# Grease Among the Lysines: A Nanobody on an Autophagy-Related Protein

The target is an autophagy-related protein from a eukaryote, and the binder is a nanobody. Structures and outcomes alike are computed predictions, and no experiment has tested them.

Target sequence: MARTSFKMEHDLEKRQSESARIRDKYPDRIPVIVEKAGKTDVPEIDKKKYLVPADLTVGQFVYVVRKRIKLSPEKAIFVFVKNTLPPTASLMSAIYEENKDEDGFLYMTYSGENTFGSA
Starting binder sequence: EVQLQESGGGLVQAGGSLRLSCAASGRTYFIYIMGWFRQAPGKEREFVAEIRLSGGKTYYADSVKGRFTISRDNAKNTVYLQMNSLKPEDTAVYYCAAIEYFVIDYDYWGQGTQVTVSS

Here is the predicted structure of the unmutated complex.
């Protein structure tokens, strides 16, 4: 059975309610959903929901994702927002404000391949 | 791989005080937040208080603000819940819980300690 996405598991109203509660309780943190892009040769992540410091850079968060999937240091990982690679020096807060979903979460996908939106 | 052990529960008269302790053991250096929840018979488990282990920021449920204080002793990997001005409606099993860095959900739970407030 293929893994279901966070949006498939939770309706919009519940996702909106959860993100609003998180933002109220942790205003210095960004609620992020991290999921594996389709079929790619990297491990599954053990947790989808993340609470990320607003002043963390994208590059620093990519390192967190690498650790969660236990990826060897020599292997590459690419983390996308809306099928685009965000600049690694960007702050997570900036990425969030520009790209947050209607449900209030920032969605990020990871792949072992550097081709976003590949066909 | 993190174990949480509550202690300090018991029977106390309304208006009294009680101090709960929660000792964390195992791989505790990944723990970001420790908190307390409670569950009365026939009710859903509810949030009581939490403390961020870095910086010591606290957050309380409205029902306990001004009466309960969460604090920590990082030297002993222990958090405390000081409960003052206890009411019969505070009667519940109190659970210690913890969140590891970067995730949102409480994934580590103690077995609970009974607090009973008699009128």
């Amino acid at each position: 059975m293929a893994r279901t996405s966070f949006k498939m598991e939770h309706d919009l109203e519940k996702r909106q309610s959860e993100s609003a509660r998180i933002r109220d309780k942790y205003p210095d943190r960004i609620p992020v959903i991290v999921e594996k892009a389709g079929k790619t040769d990297v491990p599954e992540i053990d947790k989808k929901k993340y609470l990320v410091p607003a002043d963390l850079t994208v590059g620093q968060f990519v390192y967190v994702v690498r650790k969660r999937i236990k990826l060897s240091p020599e292997k590459a990982i690419f983390v996308f927002v809306k099928n685009t690679l965000p600049p690694t020096a960007s702050l997570m807060s900036a990425i969030y404000e520009e790209n947050k979903d209607e449900d209030g979460f920032l969605y990020m996908t990871y792949s072992g391949e550097n081709t976003f939106g590949s066909a | 791989e993190v174990q949480l052990q509550e202690s300090g529960g018991g029977l106390v008269q309304a208006g009294g005080s009680l101090r709960l302790s929660c000792a964390a053991s195992g791989r505790t250096y990944f723990i970001y937040i420790m908190g307390w929840f409670r569950q009365a018979p026939g009710k859903e488990r509810e949030f009581v208080a939490e403390i961020r282990l870095s910086g010591g920021k606290t957050y309380y449920a409205d029902s306990v603000k001004g009466r309960f204080t969460i604090s920590r002793d990082n030297a002993k990997n222990t958090v405390y819940l000081q409960m003052n001005s206890l009411k019969p409606e505070d009667t519940a099993v109190y659970y210690c819980a913890a969140i590891e860095y970067f995730v949102i959900d409480y994934d580590y739970w103690g077995q609970g300690t009974q607090v009973t407030v008699s009128s």

Residues are numbered sequentially along each chain, not by an antibody scheme.

The site poses a mixed chemical problem. The target offers a greasy strand around L51 and P53, with I22 and V64 on neighbouring helices. Around this grease stand basic residues: K25, R29, K47, K49 and R68. One acidic residue, E18, sits among them. A binder must therefore bury nonpolar side chains while placing charges where they meet their opposites.

The starting nanobody answers mostly with its third loop, CDR3. There F102 and I104 supply grease, while E100, D105 and D107 supply negative charge. CDR1 and CDR2 work around Y26 and R29. Each variant below is built on the best design so far, called the reference.

## 1. R52→P + D105→K

R52, in CDR2, forms a salt bridge with the target's D28, although it also lies near R29, a like charge. D105, in CDR3, pairs with K49 and sits close to the acidic E18. One change removes a positive charge; the other reverses a negative one.

If R52→P + D105→K is introduced, the predicted verdict for binding is a large impairment. The reference stays. The model settles on no reliable arrangement, so new contacts cannot be read. A likely reason is charge: proline cannot pair with D28, and lysine should repel K49.

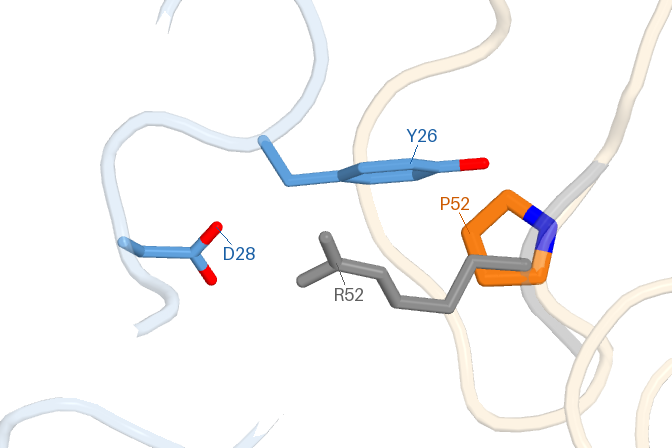
The R52→P change laid onto the reference pose, with the original side chain in gray, the new one in orange and target residues Y26 and D28 in blue. Throughout, dashed lines are the polar contacts of just the one model drawn; the text goes by what most predictions agree on, which may be fewer bonds.

## 2. F102→L + I104→R

Both residues belong to CDR3. F102 rests against P53 and V64 of the target, and its backbone bonds to the backbone of L51. I104 nestles among I22, K49, Y50 and L51. The variant trims an aromatic ring to a smaller aliphatic group and puts a charged chain in place of a greasy one.

With F102→L + I104→R, the binder may well bind the target far less avidly, by prediction. The reference is kept. The modelled interface is too uncertain to show what either new residue touches. Arginine probably suits position 104 poorly, since it brings positive charge to a greasy spot beside K49.

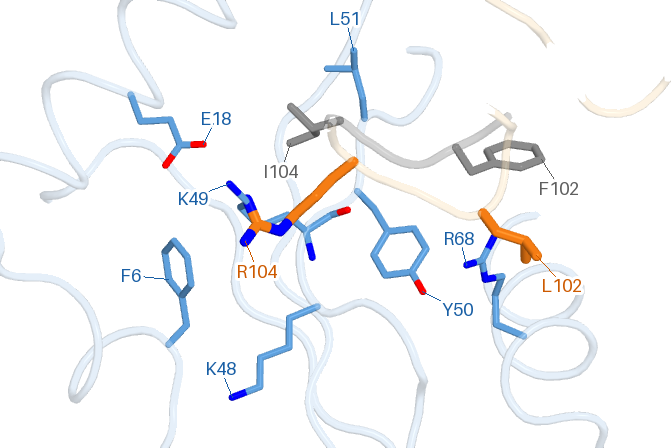
F102→L and I104→R laid onto the reference pose, near target residues E18, K49, Y50, L51 and R68.

## 3. I104→M + Y106→F

I104 is again the residue surrounded by I22, K49, Y50 and L51. Methionine keeps the nonpolar character but is longer and unbranched. Y106, also in CDR3, has no steady contact with the target; phenylalanine removes its hydroxyl.

Scoring I104→M + Y106→F suggests much better binding to the target. This variant becomes the reference. In the model, M104 keeps all the earlier neighbours and adds P31 and F105, while its backbone bonds to that of K49. The longer side chain plausibly reaches more of the greasy surface. F106 still makes no steady contact, so its share in the gain remains unclear.

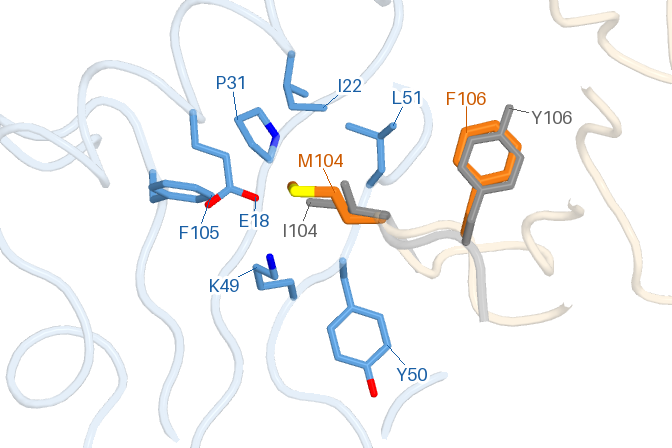
I104→M and Y106→F, with target residues I22, P31, K49, Y50, L51 and F105.

## 4. Y32→W + D105→Y

Y32, in CDR1, hydrogen-bonds to R29 of the target and lies against it. D105 still pairs with K49 while sitting near E18. The variant enlarges one aromatic residue and replaces an acid with another aromatic.

The Y32→W + D105→Y change seems to hurt predicted binding badly. The reference is unchanged. No dependable pose emerges, so the new contacts stay unknown. The loss of negative charge opposite K49 is one probable cause, but the pair does not separate it from the effect of the bulkier tryptophan.

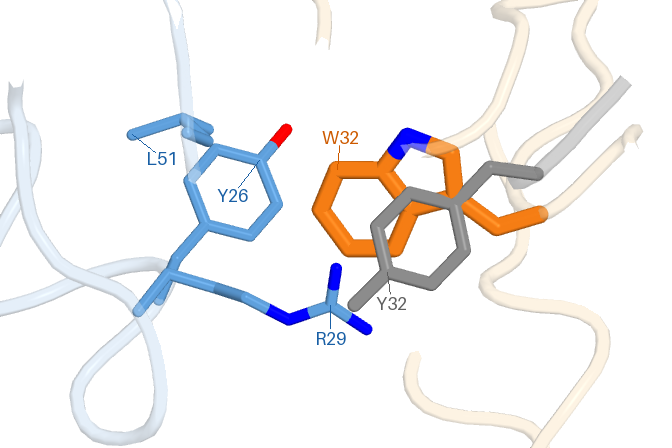
Y32→W in CDR1, with target residues Y26, R29 and L51.

## 5. I33→F + R52→T

I33, in CDR1, lies against the target's Y26. R52 holds its salt bridge with D28 and its uneasy place near R29. The variant swaps an aliphatic side chain for an aromatic one and a charged side chain for a small polar one.

I33→F + R52→T makes predicted binding much weaker. The earlier reference carries on. The prediction gives no firm interface to inspect. Threonine has no charge to offer D28, which may account for part of the loss; what phenylalanine does at position 33 cannot be told apart from it.

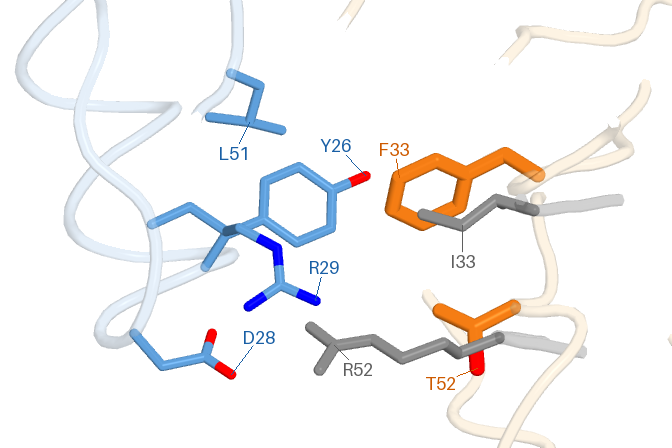
I33→F and R52→T, with target residues Y26, D28, R29 and L51.

## 6. Y32→L + I99→T

Y32 bonds to R29 and rests on it, as before. I99, at the start of CDR3, only grazes Y26. Leucine keeps bulk at position 32 but loses the ring and hydroxyl; threonine makes position 99 more polar.

If Y32→L + I99→T is introduced, the predicted verdict for binding is a severe impairment. The reference remains in place. The computed complex is too unsure for its contacts to be trusted. Leucine cannot replace the tyrosine's hydrogen bond to R29, which is a reasonable, though unproven, explanation.

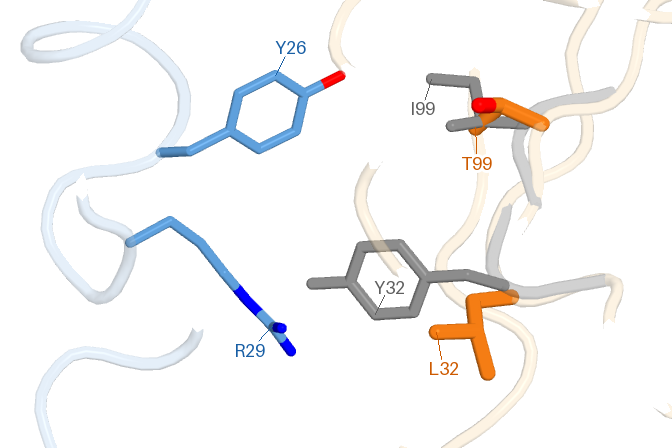
Y32→L and I99→T laid onto the reference pose, beside target residues Y26 and R29.

## 7. Y32→A + M104→R

Y32 once more engages R29. M104 now touches I22, P31, K49, Y50, L51 and F105 of the target, with a backbone bond to K49. The variant cuts the first side chain to a stub and gives the second a positive charge.

With Y32→A + M104→R, the binder may well bind the target far less avidly, by prediction. The variant is set aside. No pose can be relied on. Alanine gives up the polar and aromatic contact with R29, and arginine puts a charge where grease was; either loss could contribute.

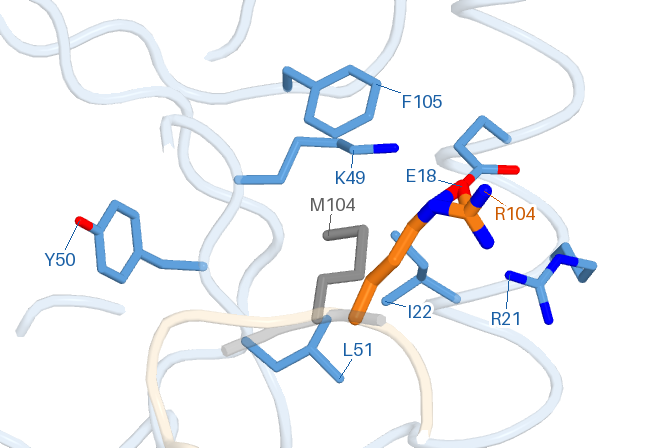
M104→R in CDR3, with target residues E18, I22, K49, Y50, L51 and F105.

## 8. F102→V + D107→S

In the reference, F102 rests against P53, L56 and V64 while its backbone bonds to that of L51. D107, near the end of CDR3, forms a salt bridge with K47. Valine is nonpolar but much smaller than phenylalanine; serine is polar but uncharged.

Scoring F102→V + D107→S suggests far poorer binding to the target. The reference holds. The model offers no clear replacement contacts. Valine probably fills less of the space against P53, L56 and V64, while serine cannot form the salt bridge to K47. The two effects cannot be divided.

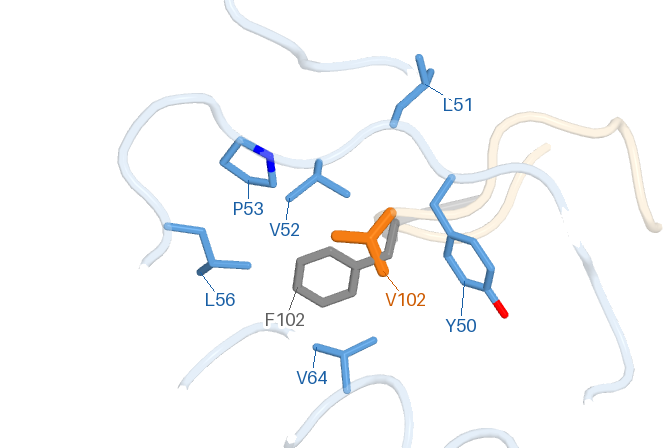
F102→V in CDR3, with target residues Y50, L51, P53, L56 and V64.

## 9. M104→F + D107→E

M104 has its broad greasy contact and its backbone bond to K49. D107 pairs with K47. Here the first change keeps a large nonpolar side chain but makes it aromatic, and the second keeps the negative charge on a longer chain.

The M104→F + D107→E change seems to hurt predicted binding greatly. The reference survives. This time the contacts can be read. F104 keeps I22, K49, Y50, L51 and F105 and gains E18, but loses P31 and the backbone bond to K49. E107 still lies against K47 but forms its salt bridge with R68 instead. Elsewhere, E50 no longer rests on K25. The rigid ring may fit this surface less well than flexible methionine, though the shifted charge pairing could matter too.

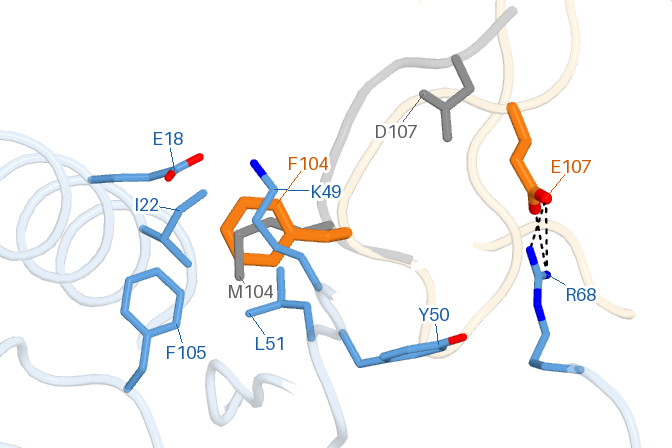
M104→F and D107→E, with target residues E18, I22, K49, Y50, L51, R68 and F105.

## 10. R52→I + I99→D

R52 is paired with D28 and close to R29. I99 has only slight contact with Y26. The variant turns a positive side chain into a greasy one and a greasy side chain into a negative one.

R52→I + I99→D makes predicted binding much weaker. The reference does not move. No trustworthy interface is available for comparison. Isoleucine cannot answer the charge of D28, a plausible cost; the contacts do not show what aspartate does at position 99.

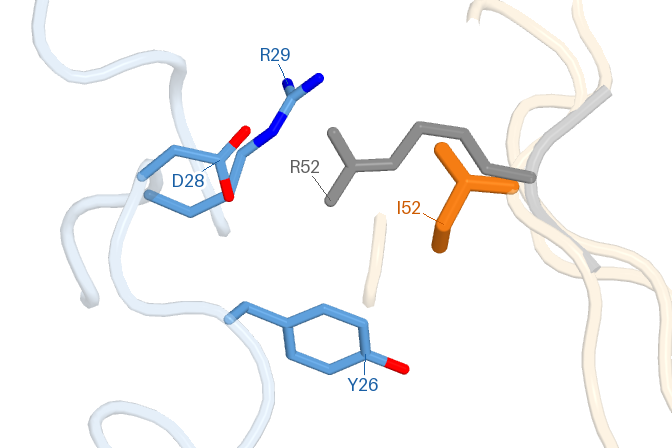
R52→I laid onto the reference pose, with target residues Y26, D28 and R29.

## 11. F102→L + M104→P

F102 covers P53, L56 and V64, and M104 covers the neighbouring surface from I22 to F105. The backbones at both positions also bond to the target. Leucine is a modest reduction in size, whereas proline is short and restricts the loop's backbone.

If F102→L + M104→P is introduced, the predicted verdict for binding is a large impairment. The reference stands. The model cannot place the altered loop with confidence. Proline has no backbone N–H to give to a hydrogen bond and lacks methionine's reach, so it may be the heavier burden, but the pair does not prove this.

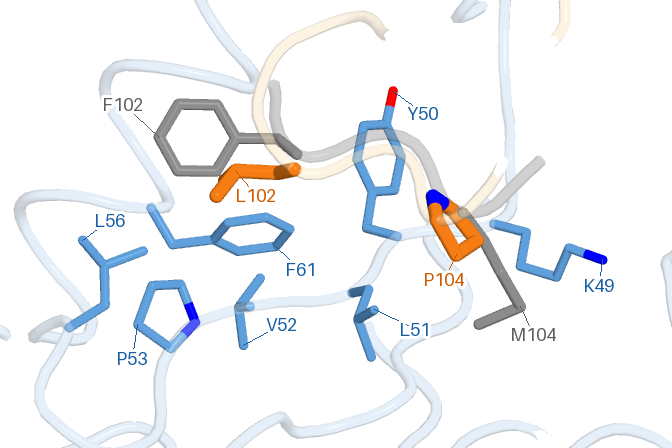
F102→L and M104→P, with target residues K49, Y50, L51, P53 and L56.

## 12. E50→F + F102→M

E50, in CDR2, forms a salt bridge with K25 and hydrogen-bonds to Y26, resting against both. F102 fills its usual place by P53, L56 and V64. The variant exchanges an acid for an aromatic residue, and an aromatic residue for a flexible aliphatic one.

With E50→F + F102→M, the binder may well bind the target far less avidly, by prediction. The reference persists. Its contacts have no reliable counterpart in the new model. Phenylalanine cannot neutralize K25, which probably counts against it; methionine at position 102 is not tested alone.

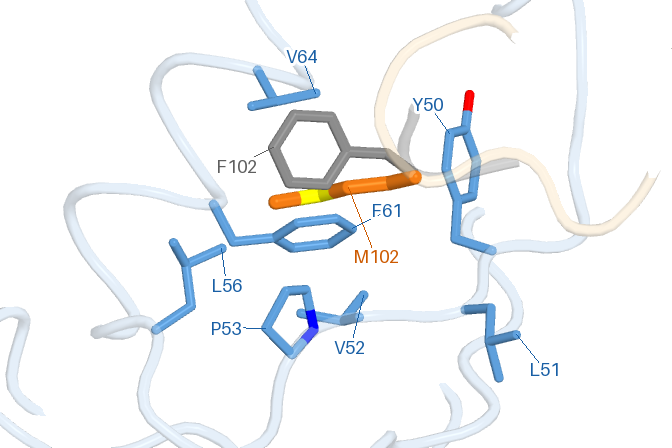
F102→M in CDR3, with target residues Y50, L51, P53, L56 and V64.

## 13. F102→V + V103→Y

F102 is as before. V103, next to it, touches K47, K49, Y50, L51 and R68 only lightly. One change shrinks a well-buried side chain while the other greatly enlarges a loosely held one.

Scoring F102→V + V103→Y suggests much poorer binding to the target. The reference is retained. Again, the prediction is too unsettled to reveal new contacts. The smaller valine likely gives up nonpolar contact at position 102; whether tyrosine is also too large at 103 stays open.

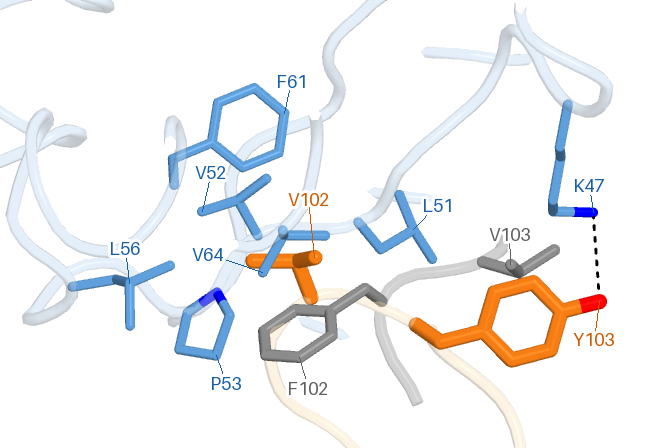
F102→V and V103→Y, with target residues K47, L51, P53, L56 and V64.

## 14. I33→V + D105→A

I33 lies against Y26. D105 pairs with K49 and sits near E18. Valine is a slightly smaller version of isoleucine; alanine removes the charge of aspartate, along with any repulsion from E18.

The I33→V + D105→A change seems to hurt predicted binding severely. The reference is still the design to beat. The contacts are readable: V33 only skims Y26, A105 has no steady contact, and Y32 now lies against Y26 as well. The missing salt bridge to K49 is the clearest loss, and probably outweighs any relief from E18.

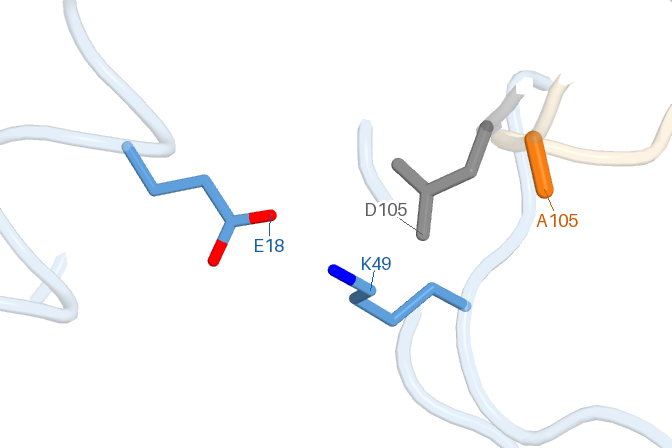
D105→A in CDR3, with target residues E18 and K49.

## 15. Y59→M + I99→R

Y59, in CDR2, rests on the target's K25. I99 grazes Y26. The variant replaces an aromatic side chain with a flexible nonpolar one and introduces a positive charge at the start of CDR3.

Y59→M + I99→R makes predicted binding plainly stronger. This variant becomes the reference. M59 now lies against both K25 and Y26, while R99 lightly touches Y26 and L51. The backbone of Y101 gains a hydrogen bond to R29, though E50 stops resting on K25 and keeps its salt bridge. Methionine's flexibility may help it cover both neighbours, but the pair does not show which change matters more.

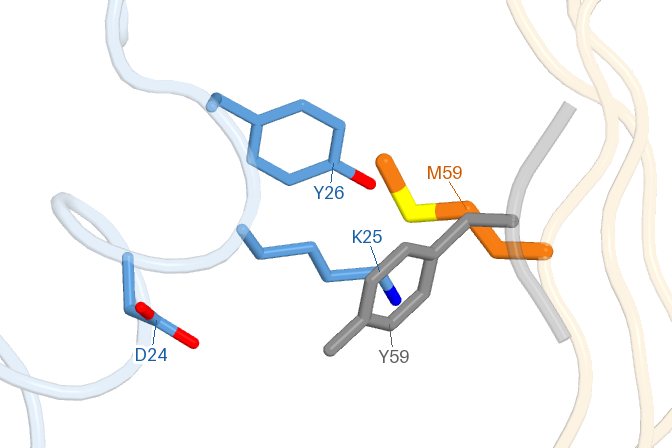
Y59→M in CDR2, with target residues D24, K25 and Y26.

## 16. Y101→G + F102→I

Y101, in CDR3, lies against R29 and P53, and its backbone bonds to R29. F102 rests on P53, L56 and V64. Glycine removes one side chain entirely; isoleucine replaces the other's ring with a branched aliphatic group.

If Y101→G + F102→I is introduced, the predicted verdict for binding is a major impairment. The reference is undisturbed. No firm pose remains to examine. Glycine has no side chain to cover R29 and P53, and that lost surface is a likely part of the problem.

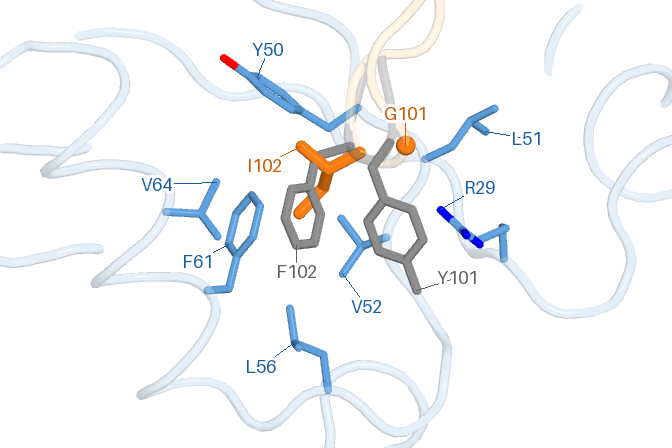
Y101→G and F102→I, with target residues R29, Y50, L51, L56 and V64.

## 17. Y32→G + E50→L

Y32 holds R29 through a hydrogen bond and close contact. E50 pairs with K25 and hydrogen-bonds to Y26. The variant deletes one side chain and makes the other greasy.

With Y32→G + E50→L, the binder may well bind the target far less avidly, by prediction. The reference continues. The new interface cannot be resolved. Both changes discard polar partners of the target, which fits the result without dividing the blame.

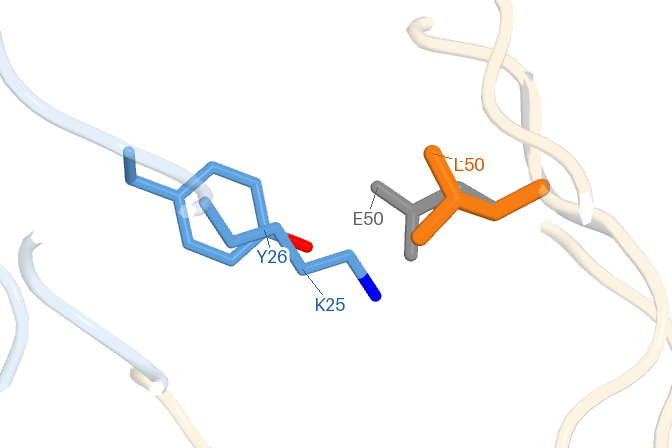
E50→L laid onto the reference pose, with target residues K25 and Y26.

## 18. Y101→W + D105→Y

Y101 touches R29 and P53 and bonds to R29 through its backbone. D105 pairs with K49 near E18. Tryptophan preserves aromatic character with more bulk; tyrosine removes the acid.

Scoring Y101→W + D105→Y suggests far poorer binding to the target. The reference is not replaced. The model supports no particular set of new contacts. Tyrosine cannot supply the negative charge opposite K49, a probable cost, while the effect of tryptophan remains unresolved.

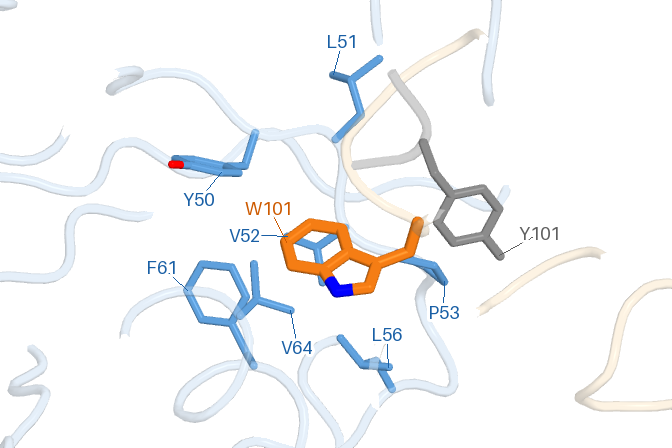
Y101→W in CDR3, with target residues Y50, L51, P53, L56 and V64.

## 19. F30→I + V103→L

F30, in CDR1, has no steady contact with the target. V103 lightly touches K47, K49, Y50, L51 and R68. The first change swaps an aromatic side chain for an aliphatic one; the second lengthens a small greasy side chain.

The F30→I + V103→L change seems to help, with a plain gain in predicted binding. It becomes the reference. L103 settles more firmly against K47, Y50 and R68, plausibly because it is larger than valine. R99 now hydrogen-bonds to Y26 and rests on it, and D105 lies against K49. I30 still has no steady contact, so its role is unexplained.

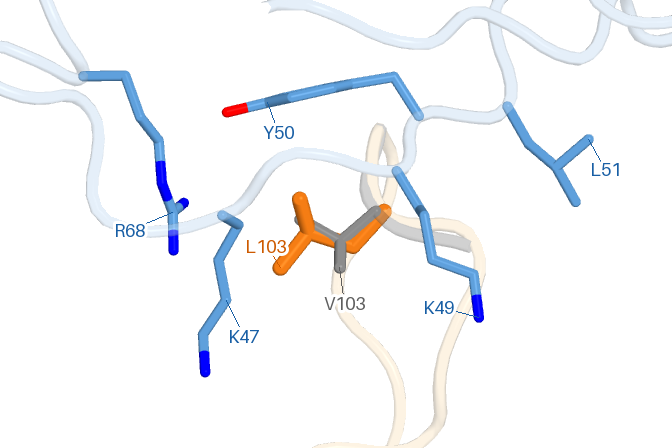
V103→L in CDR3, with target residues K47, K49, Y50, L51 and R68.

## The final design

This last variant is the overall best, predicted to bind far better than the starting nanobody. It carries F30→I, Y59→M, I99→R, V103→L, I104→M and Y106→F.

Final binder sequence: EVQLQESGGGLVQAGGSLRLSCAASGRTYIIYIMGWFRQAPGKEREFVAEIRLSGGKTMYADSVKGRFTISRDNAKNTVYLQMNSLKPEDTAVYYCAAREYFLMDFDYWGQGTQVTVSS

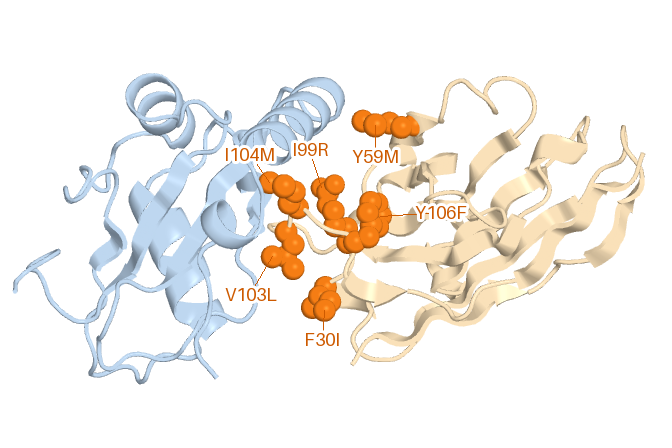
The whole final complex, with the target in pale blue, the binder in pale orange and the side chains that differ from the start shown as orange spheres.

## What this target wants from a binder

The predictions favor a CDR3 that alternates between grease and charge. Position 104 carries much of the interface and favors a long, flexible, nonpolar side chain: methionine does well, while variants with arginine, proline or phenylalanine there fare badly. Position 102 favors phenylalanine against P53, L56 and V64. Every variant with leucine, valine, isoleucine or methionine there loses, though always alongside another change. At 103, leucine appears in a gain and tyrosine in a loss, so moderate nonpolar bulk looks the safer choice.

Acids are favored where the target is basic: E50 toward K25, D105 toward K49 and D107 toward K47. Variants that remove these charges all fare badly, and even lengthening D107 to glutamate accompanies a loss. E100, paired with R68, fits the same pattern but is never varied. R52 suits D28, and each variant that neutralizes it loses.

Around R29, the predictions favor keeping tyrosine at 32 and 101. Near Y26, methionine at 59 and arginine at 99 arrive together in a gain, so their separate worth is unknown.

What to avoid, then, is positive charge at 104 or 105, lost acids opposite the lysines, and a smaller side chain in place of F102. Most changes came in pairs, so these are leanings to test one at a time, not settled rules.